Nanobody substitutions against a HicB family antitoxin

The target is a type II toxin-antitoxin system HicB family antitoxin from Pseudomonadota.

Target sequence: MFDYPVTLTPDDGSVLVTFADVPEAITFGINEEDALSKAVDALETGLSFYVDAGKPLPLASQAATGQKTVRPSALELPRLNAYQALTEQGVK

Starting nanobody, numbered sequentially along the chain like the target: EVQLLESGGGLVQPGGSLRLSCAASGRTSSKLAMGWFRQAPGKGREFVATILWSRGYTYYGDSVKGRFTISRDNSKNTAYLQMNSLRAEDTAVYYCAAADDVVSPLMRESRYDYWGQGTQVTVSS

Computed backbone of the complex, before any changes:
Amino acid sequence: MFDYPVTLTPDDGSVLVTFADVPEAITFGINEEDALSKAVDALETGLSFYVDAGKPLPLASQAATGQKTVRPSALELPRLNAYQALTEQGVK
Amino acid sequence: EVQLLESGGGLVQPGGSLRLSCAASGRTSSKLAMGWFRQAPGKGREFVATILWSRGYTYYGDSVKGRFTISRDNSKNTAYLQMNSLRAEDTAVYYCAAADDVVSPLMRESRYDYWGQGTQVTVSS
């Protein structure tokens, strides 16, 4: 599943977006709603690093109760699903 | 707008240590990211490490995790790269890089707007 837990941290008038499972995915929003909107792009961009390197995608941890999750866009999900299936079968 | 002054390169034996410094001057923001990339002869630039000024979050390339430590001194606007357990494959020109507005992924050189001139690190027996 590609529902990654997201951490939103207030930071000097902005909101920092981080993903414990995808350290490469990071951005800022001007508030929480903006941060969640930008989190999708940050996640997709961070995951692209793994695809570009031929590495297995990070597995999504279970979100804590009340913790928000972010998933890739509907445009990107089919590609990521196909990539993950190939790497799980050991086919490159 | 941001200028980077690098220092600390040199020649060291395998297993040795070296510390690089990068001082930022000019306009900076609380969202500043500073880090290093390296370029071995005939290769593209490889991500080494970066630190976010905001909360001191650090990110490392796979090849250096556990051996290199990036840190910062806010009073001097300076980042440091402590390189331990150096190997021949660490030989490269190390470039300090900075970005005013952090946008993922921090491991891609295209995200960094400001660059130092590079310092040579040579690991040779």
């Amino acid at each position: 599943m590609f529902d990654y837990p997201v951490t939103l941290t207030p930071d000097d008038g902005s909101v920092l977006v981080t993903f414990a499972d995808v350290p490469e995915a990071i951005t800022f929003g001007i508030n929480e709603e903006d941060a969640l909107s930008k989190a999708v792009d940050a996640l997709e961009t961070g995951l692209s690093f793994y695809v570009d390197a031929g590495k297995p995608l990070p597995l999504a941890s279970q979100a804590a109760t009340g913790q928000k999750t972010v998933r890739p866009s509907a445009l990107e999900l089919p590609r990521l699903n196909a990539y993950q299936a190939l790497t799980e079968q050991g086919v490159k | 707008e941001v200028q980077l002054l690098e220092s600390g390169g040199g020649l060291v034996q395998p297993g040795g240590s070296l510390r690089l410094s990068c001082a930022a001057s000019g306009r900076t923001s609380s969202k500043l990211a500073m880090g290093w990339f390296r370029q071995a002869p005939g290769k593209g630039r490889e991500f080494v490490a970066t630190i976010l000024w905001s909360r001191g979050y650090t990110y490392y390339g796979d090849s250096v995790k556990g051996r290199f430590t990036i840190s910062r001194d806010n009073s001097k606007n300076t980042a440091y790269l402590q390189m331990n357990s150096l190997r021949a494959e660490d030989t490269a020109v190390y470039y300090c890089a900075a970005a005013d507005d952090v946008v993922s992924p921090l491991m891609r050189e295209s995200r960094y707007d400001y660059w130092g001139q590079g310092t040579q690190v040579t690991v040779s027996s």

Every structure and binding effect here is a computed prediction, and none was measured in an experiment.

1. With L52I in CDR2 and V102I and L106I in CDR3, does the nanobody retain, exceed or fall short of the starting design's binding? Prediction: It falls short. Binder L52 and L106 both rest against target I26, while V102 only grazes the strand from I26 to F28. The variant cannot be placed reliably, so the effect of these small changes in shape is unclear. The starting sequence remains the working design.

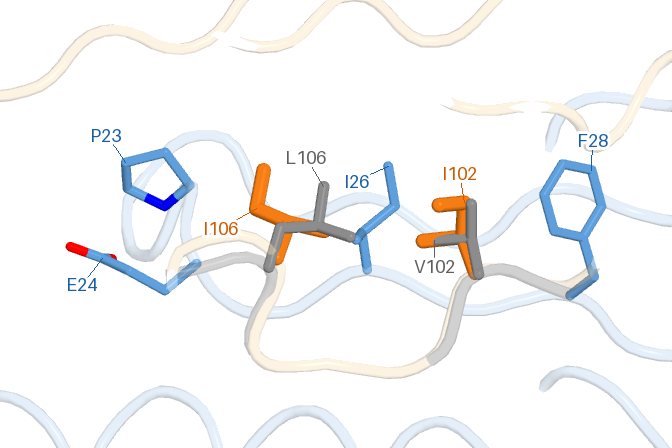
V102I and L106I near target P23, E24, I26 and F28, with old side chains gray, new ones orange and target residues blue. These views use one predicted model apiece and draw its polar contacts as dashes; the description keeps to bonds found in a majority of the models.

2. Would V103I and L106R, both in CDR3, hurt the binder's grip on the target? Prediction: Yes, they would weaken binding. Binder V103 skims target I26, and L106 makes a hydrophobic contact with it. A charged arginine may be a poor replacement in this arrangement of the loop, but with no dependable model of the complex, neither substitution can be singled out.

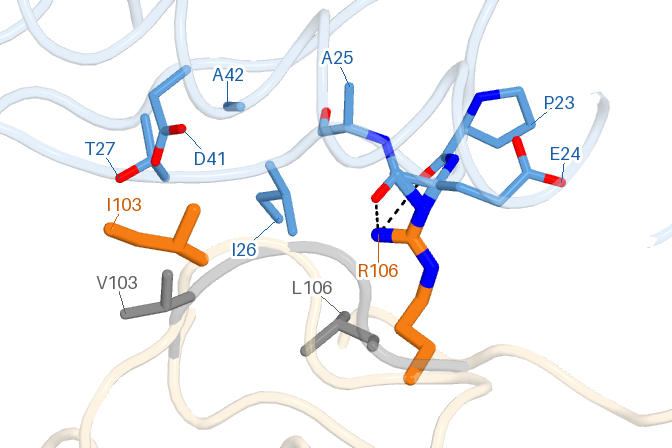
L106R and V103I near target E24, I26, D41 and A42.

3. What is the best estimate for K31R in CDR1 with P105Y and M107F in CDR3: is binding strengthened, weakened or preserved? Prediction: Weakened, by this estimate. Binder K31 hydrogen-bonds to target S14 and lies against F28, P105 touches T45, and M107 meets E24 and F49. Two new aromatic rings could crowd CDR3, though the variant's placement is too uncertain to tell.

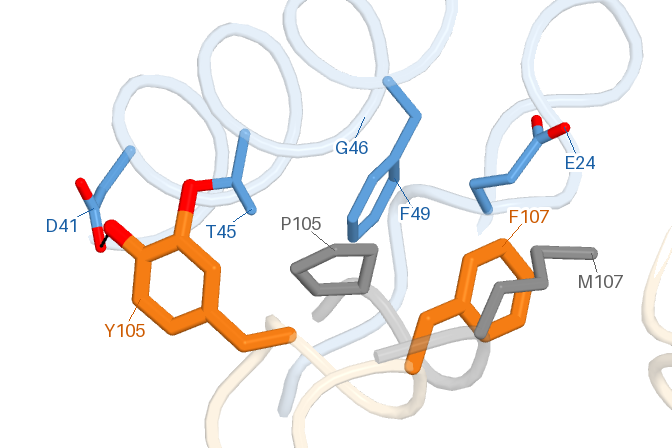
P105Y and M107F near target E24, D41, T45 and F49.

4. Does the variant with P105L, L106R and Y112V, all in CDR3, lose affinity for the target? Prediction: No, it gains affinity. Where binder P105 touches target T45, the new L105 covers I26 and forms a backbone-to-backbone hydrogen bond with E24. Position 106 moves from I26 to target E24 and F49, and position 112 makes no lasting contact in either form. Binder Y59 gains a hydrogen bond to E24, L52 reaches F28 and Y57 reaches I26, while contacts with target T9, P23 and A25 are lost.

Removing proline frees a backbone NH and may let the loop settle differently, which could explain why L106R fares differently than in trial 2. No substitution is tested alone, and all three enter the working design.

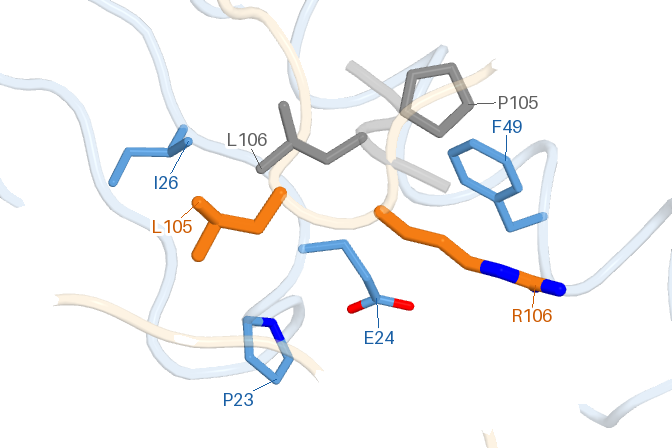
P105L and L106R near target P23, E24, I26 and F49, with the old binder laid onto the new pose.

5. Do K31Y in CDR1 and S104I and R106Q in CDR3 make the nanobody bind better? Prediction: No, it binds much worse. In the working design, binder K31 leans on target F28, S104 hydrogen-bonds to the E24 backbone, and R106 lies along E24 and F49. Isoleucine lacks serine's hydroxyl and takes more room, a plausible cost, but no trustworthy pose emerges to confirm it.

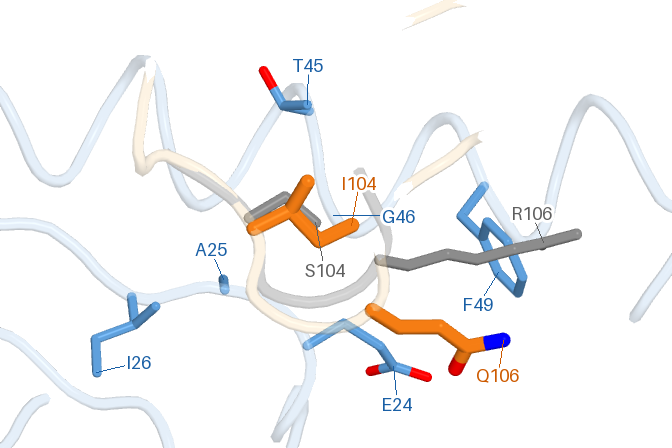
S104I and R106Q near target E24, I26, T45 and F49.

6. Is the CDR3 combination D101P, V103I and R108F affinity-enhancing, affinity-reducing or neutral? Prediction: Strongly affinity-reducing. Binder D101 has no persistent partner here, and V103 touches target T45. Binder R108 grips a target helix, hydrogen-bonding to S48, resting on F49 and forming a salt bridge with D52. Phenylalanine can make neither polar interaction, and proline constrains the loop. Either could matter, as the new binding geometry is unresolved.

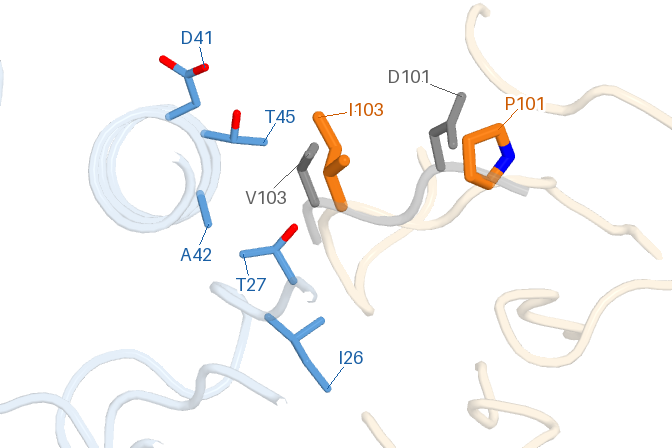
V103I and D101P near target I26, T27, D41, A42 and T45.

7. With K31H in CDR1, Y59K in CDR2 and R106W in CDR3, does binding match, exceed or fall short of the working design's? Prediction: It falls short. The substitutions alter binder K31's contact with target F28, Y59's hydrogen bond to E24, and R106's contacts with E24 and F49. Lysine might seem a natural partner for the acidic E24, but the variant has no reliable placement, and no such pairing can be established.

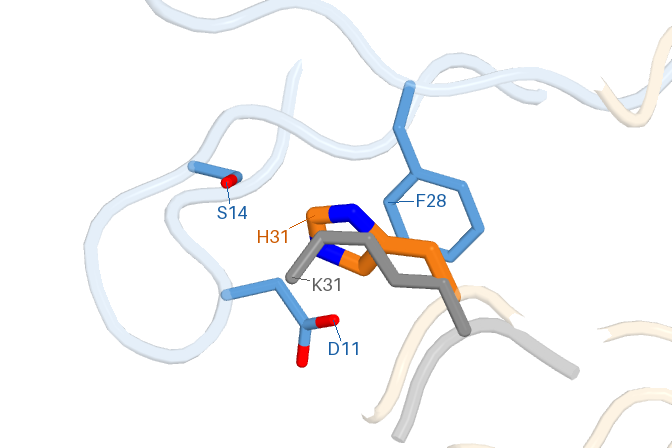
K31H near target D11, S14 and F28.

8. Would S54R in CDR2 with L105Y and R106S in CDR3 hurt the binder's grip? Prediction: Yes, they would weaken it greatly. Binder S54 only brushes target D11 and F28, whereas L105 sits closely against I26 and the E24 backbone, and R106 spans E24 and F49. Tyrosine may fit the leucine's space badly, and serine has little of arginine's reach. Both ideas are tentative because the modelled complex is uncertain.

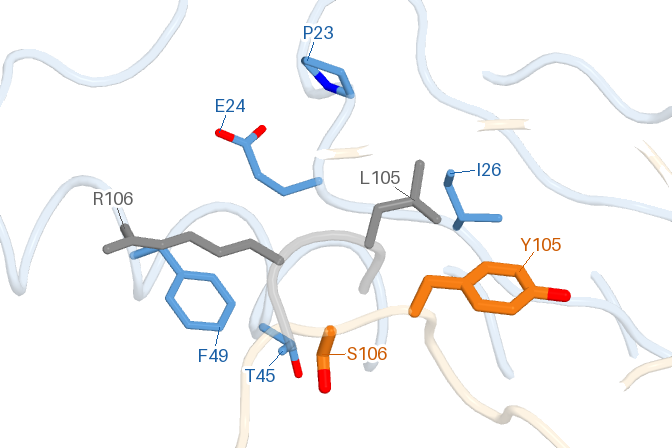
L105Y and R106S near target E24, I26, T45 and F49.

9. By the best estimate, do V102I and V103I in CDR3 strengthen, weaken or preserve binding? Prediction: They strengthen it. Binder position 102 keeps its backbone hydrogen bond to target T27, and its side chain now meets I26 instead of F28. Position 103 extends its contact from target T45 to D41 and A42 on the same helix. An extra carbon on each side chain probably fills space between strand and helix while keeping valine's branching.

Both substitutions join the working design. Each also appears in earlier variants predicted to bind worse, so the surrounding sequence seems to matter.

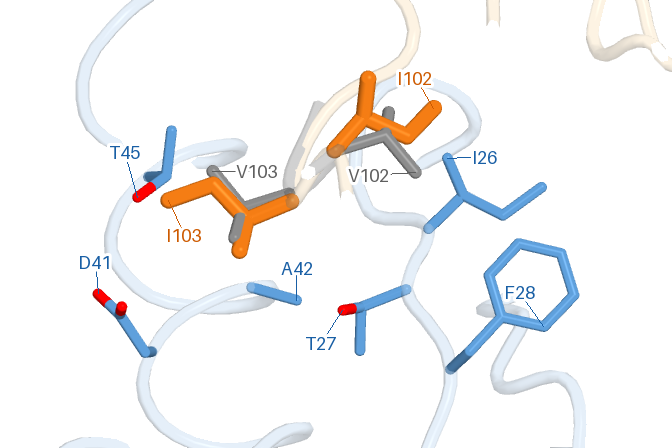
V103I and V102I near target I26, T27, F28, D41, A42 and T45.

10. Does the variant with L32K in CDR1, L52I in CDR2 and A99D in CDR3 lose affinity? Prediction: No, affinity is roughly preserved. Binder I52 covers target I26 and F28 as leucine does, and positions 32 and 99 stay out of regular contact. Binder I102 picks up F28 and S104 picks up F49, perhaps offsetting the loss of R106's contact with E24 and the hydrogen bonds from Y59 to E24 and R108 to S48. The working design is unchanged.

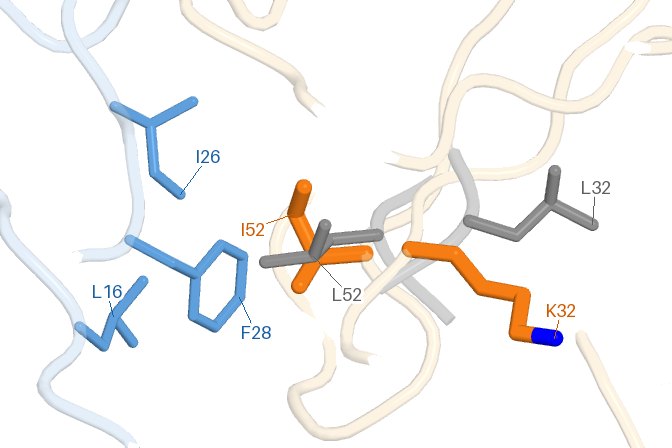
L52I and L32K near target L16, I26 and F28.

11. Do Y57R and Y59L in CDR2 with R106G in CDR3 make the nanobody bind better? Prediction: No, it binds far worse. Binder R57 keeps the tyrosine's contacts with target T18 and I26 but loses L16. Binder L59 still touches E24 but cannot hydrogen-bond to it, and G106 hardly reaches E24 or F49. New contacts from binder S104 to T45 and from R111 to D41, the latter a salt bridge, apparently cannot make up for this thinner coverage.

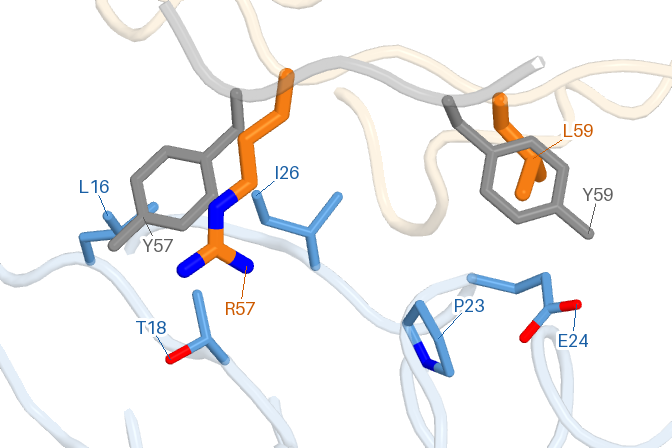
Y57R and Y59L near target L16, T18, E24 and I26.

12. Are L52F and Y57L in CDR2 with S104D in CDR3 affinity-enhancing, affinity-reducing or neutral? Prediction: Sharply affinity-reducing. Binder L52 and Y57 together cover target L16, T18, I26 and F28, and S104 hydrogen-bonds to the backbone at E24 and I26. Aspartate would bring a negative charge close to backbone oxygens and the acidic E24. That is only a possible cause, since the variant finds no convincing pose.

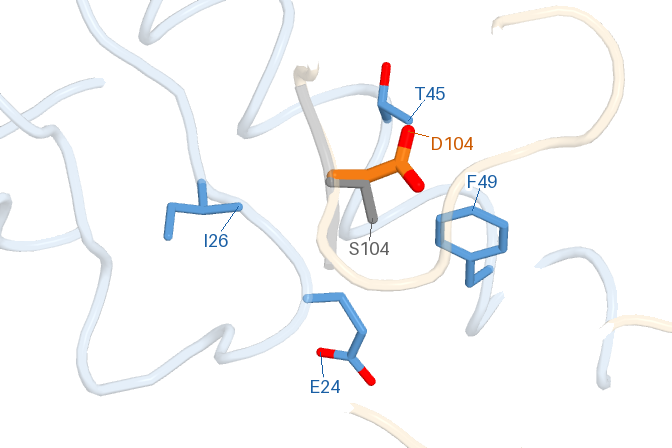
S104D near target E24, I26, T45 and F49.

13. With Y59S in CDR2 and I102V and L105I in CDR3, does the variant retain, exceed or fall short of the working design's binding? Prediction: It falls short. Binder S59 loses the tyrosine's hold on target E24, probably because its hydroxyl cannot reach. Binder V102 keeps the backbone bond to T27 but gives up I26. Binder I105 preserves leucine's interactions and adds contact with E24, while R106 loses that residue. The two shortened side chains are the likelier causes.

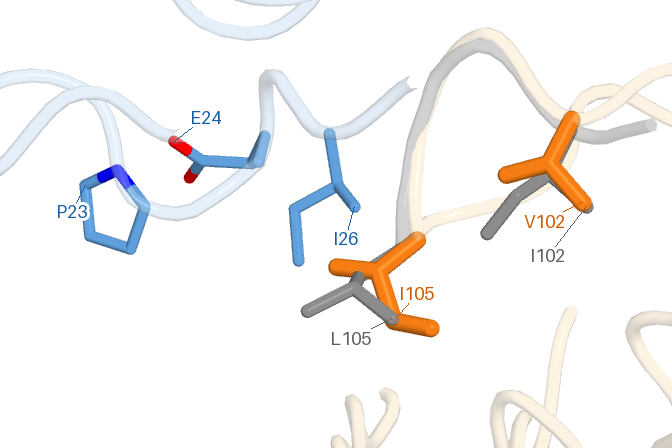
L105I and I102V near target P23, E24 and I26.

14. Would S104Y and R106M in CDR3 hurt the binder's grip? Prediction: Yes, they would weaken it severely. Binder S104 sits close enough to hydrogen-bond with the target backbone at E24 and I26, where a tyrosine ring may not fit. Methionine keeps some of R106's length for meeting E24 and F49 but drops its charge. The complex cannot be modelled with confidence, so their separate effects are unknown.

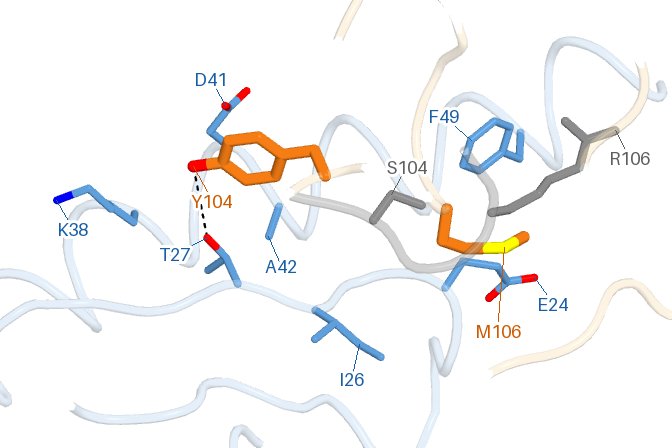
S104Y and R106M near target E24, I26, D41 and F49.

15. What is the best estimate for L32M in CDR1, Y57I in CDR2 and A99E in CDR3: is binding strengthened, weakened or preserved? Prediction: More or less preserved. Binder Y57 lies across target L16, T18 and I26, whereas isoleucine only skims L16 and I26. Positions 32 and 99 have no stable partner before or after. The contacts do not explain why losing the ring costs so little, and the working design stays as it is.

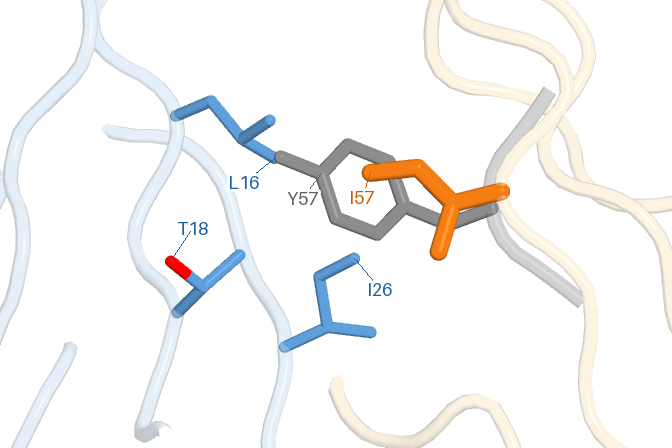
Y57I near target L16, T18 and I26.

16. Does the variant with K31V in CDR1 and Y57I in CDR2 lose affinity? Prediction: Yes, affinity is lost. Binder V31 gives up lysine's hydrogen bond to target S14 and its contact with F28, and I57 just grazes I26. Binder L32 and I102 gain F28 and S104 gains F49, but R106 loses E24 and R108 loses its salt bridge with D52. Because Y57I is tolerated in trial 15, suspicion falls on K31V, although the accompanying substitutions differ.

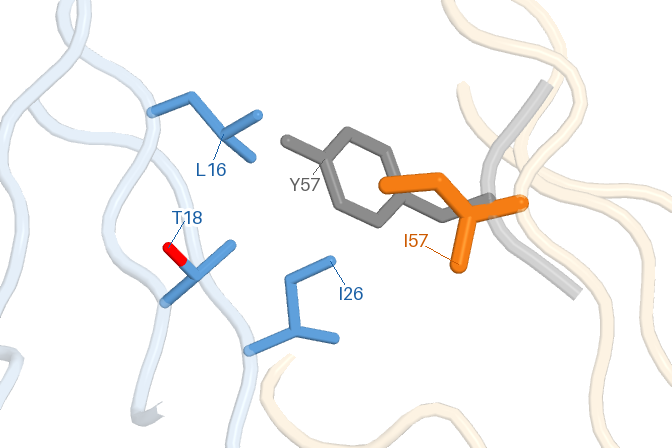
Y57I near target L16, T18 and I26.

17. Do W53L in CDR2 and A99D and D100E in CDR3 make the nanobody bind better? Prediction: Yes, binding goes up. None of these positions consistently touches the target, before or after. Binder I102 gains contact with target F28, while I103 loses T45. The effect may be indirect, through the shape of the loops, but the contacts do not account for it. All three substitutions are carried into the working design.

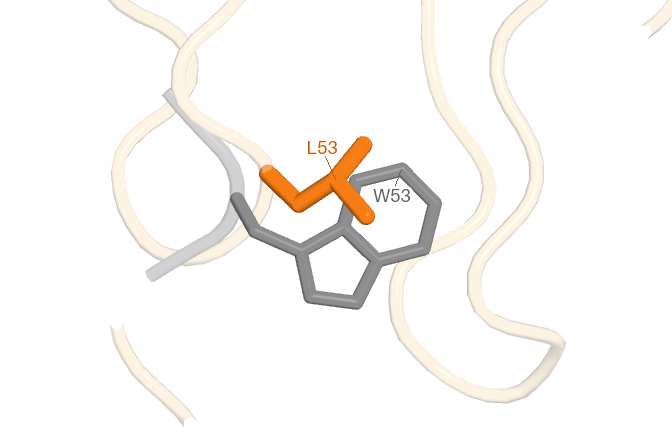
W53L, with no target residue close enough to be drawn.

18. Is the CDR3 combination I102L, I103L and R106W affinity-enhancing, affinity-reducing or neutral? Prediction: Strongly affinity-reducing. Binder L102 keeps target I26 and T27 but loses F28. Binder L103 adds T45 and a backbone bond with I26, W106 adds Y50, and K31 gains a salt bridge with D11. However, binder Y59 loses its hydrogen bond to E24, and D101 loses a salt bridge with K38. Those polar links, or isoleucine's particular shape, may matter more than the added contacts.

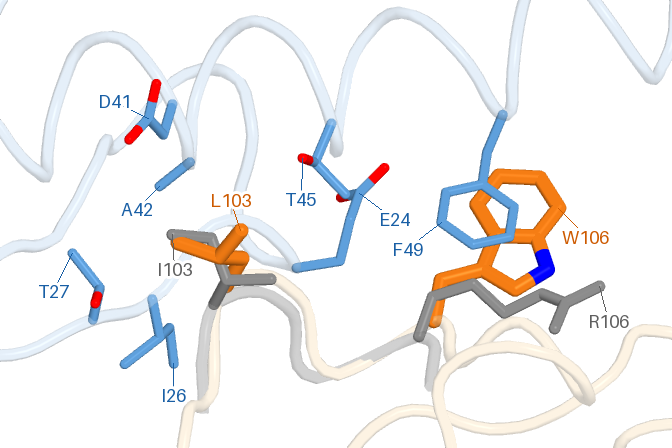
I103L and R106W near target E24, I26, D41, T45 and F49.

19. With Y59G in CDR2 and R106P in CDR3, does binding match, exceed or fall short of the working design's? Prediction: It falls short. Binder G59 loses all of tyrosine's hold on target E24, while P106 still touches E24 and F49. Binder I103 gains T45 and S104 gains F49, but the hydrogen bonds from K31 to S14 and from S104 to the E24 backbone disappear. A looser hold around E24 is a plausible cause.

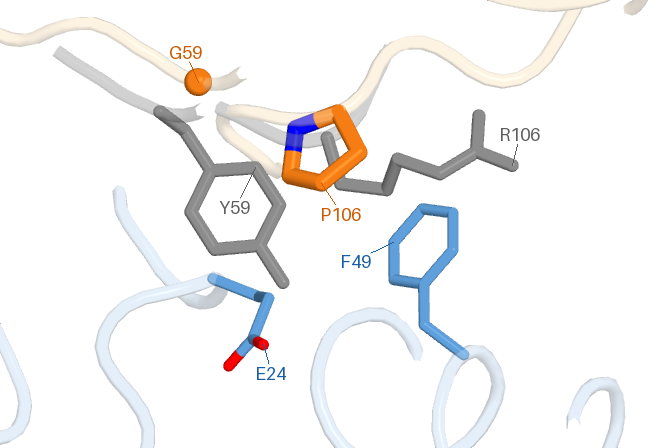
R106P and Y59G near target E24 and F49.

The best design overall is the one from trial 17, carrying W53L, A99D, D100E, V102I, V103I, P105L, L106R and Y112V. It is predicted to bind far better than the starting nanobody, and its interface is modelled with confidence.

Final sequence: EVQLLESGGGLVQPGGSLRLSCAASGRTSSKLAMGWFRQAPGKGREFVATILLSRGYTYYGDSVKGRFTISRDNSKNTAYLQMNSLRAEDTAVYYCAADEDIISLRMRESRVDYWGQGTQVTVSS

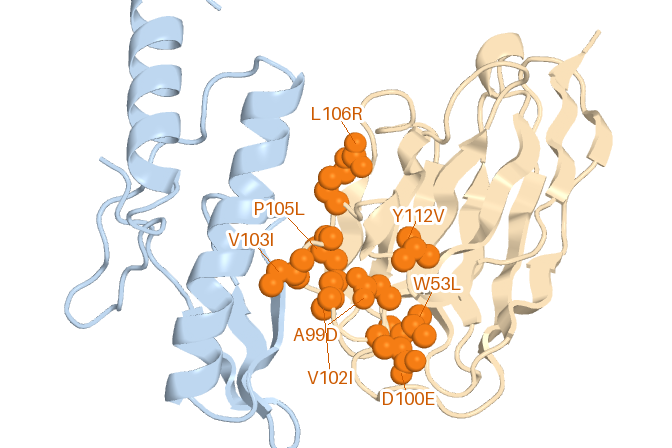
The whole final complex, with the target pale blue, the binder pale orange and side chains that differ from the start as orange spheres.

What does this target want from a binder? The predictions favor a CDR3 that hydrogen-bonds to the target backbone around E24 to T27 and covers the neighboring surface with aliphatic side chains. That means binder I102 against target I26 and F28, I103 against D41 and A42, a small polar S104, and a non-proline residue such as L105 over I26. The long R106 lies along target E24 and F49.

Around this core, the models favor leucine or isoleucine at binder position 52 near target F28, Y59 for its hydrogen bond to E24, and K31 for S14 and F28. Binder Y57 covers L16, T18 and I26, though isoleucine can be tolerated there. Charges pair up around the edges: binder R55 with target D11, D62 with K55, D101 with K38, and R108 with D52.

The predictions argue against bulky or acidic residues at binder position 104, tyrosine at 105, and giving up K31, Y59, R106 or R108. Each warning rests on substitutions made in groups, often without a reliable pose, so it is a tendency in the models and not a proven effect of one residue.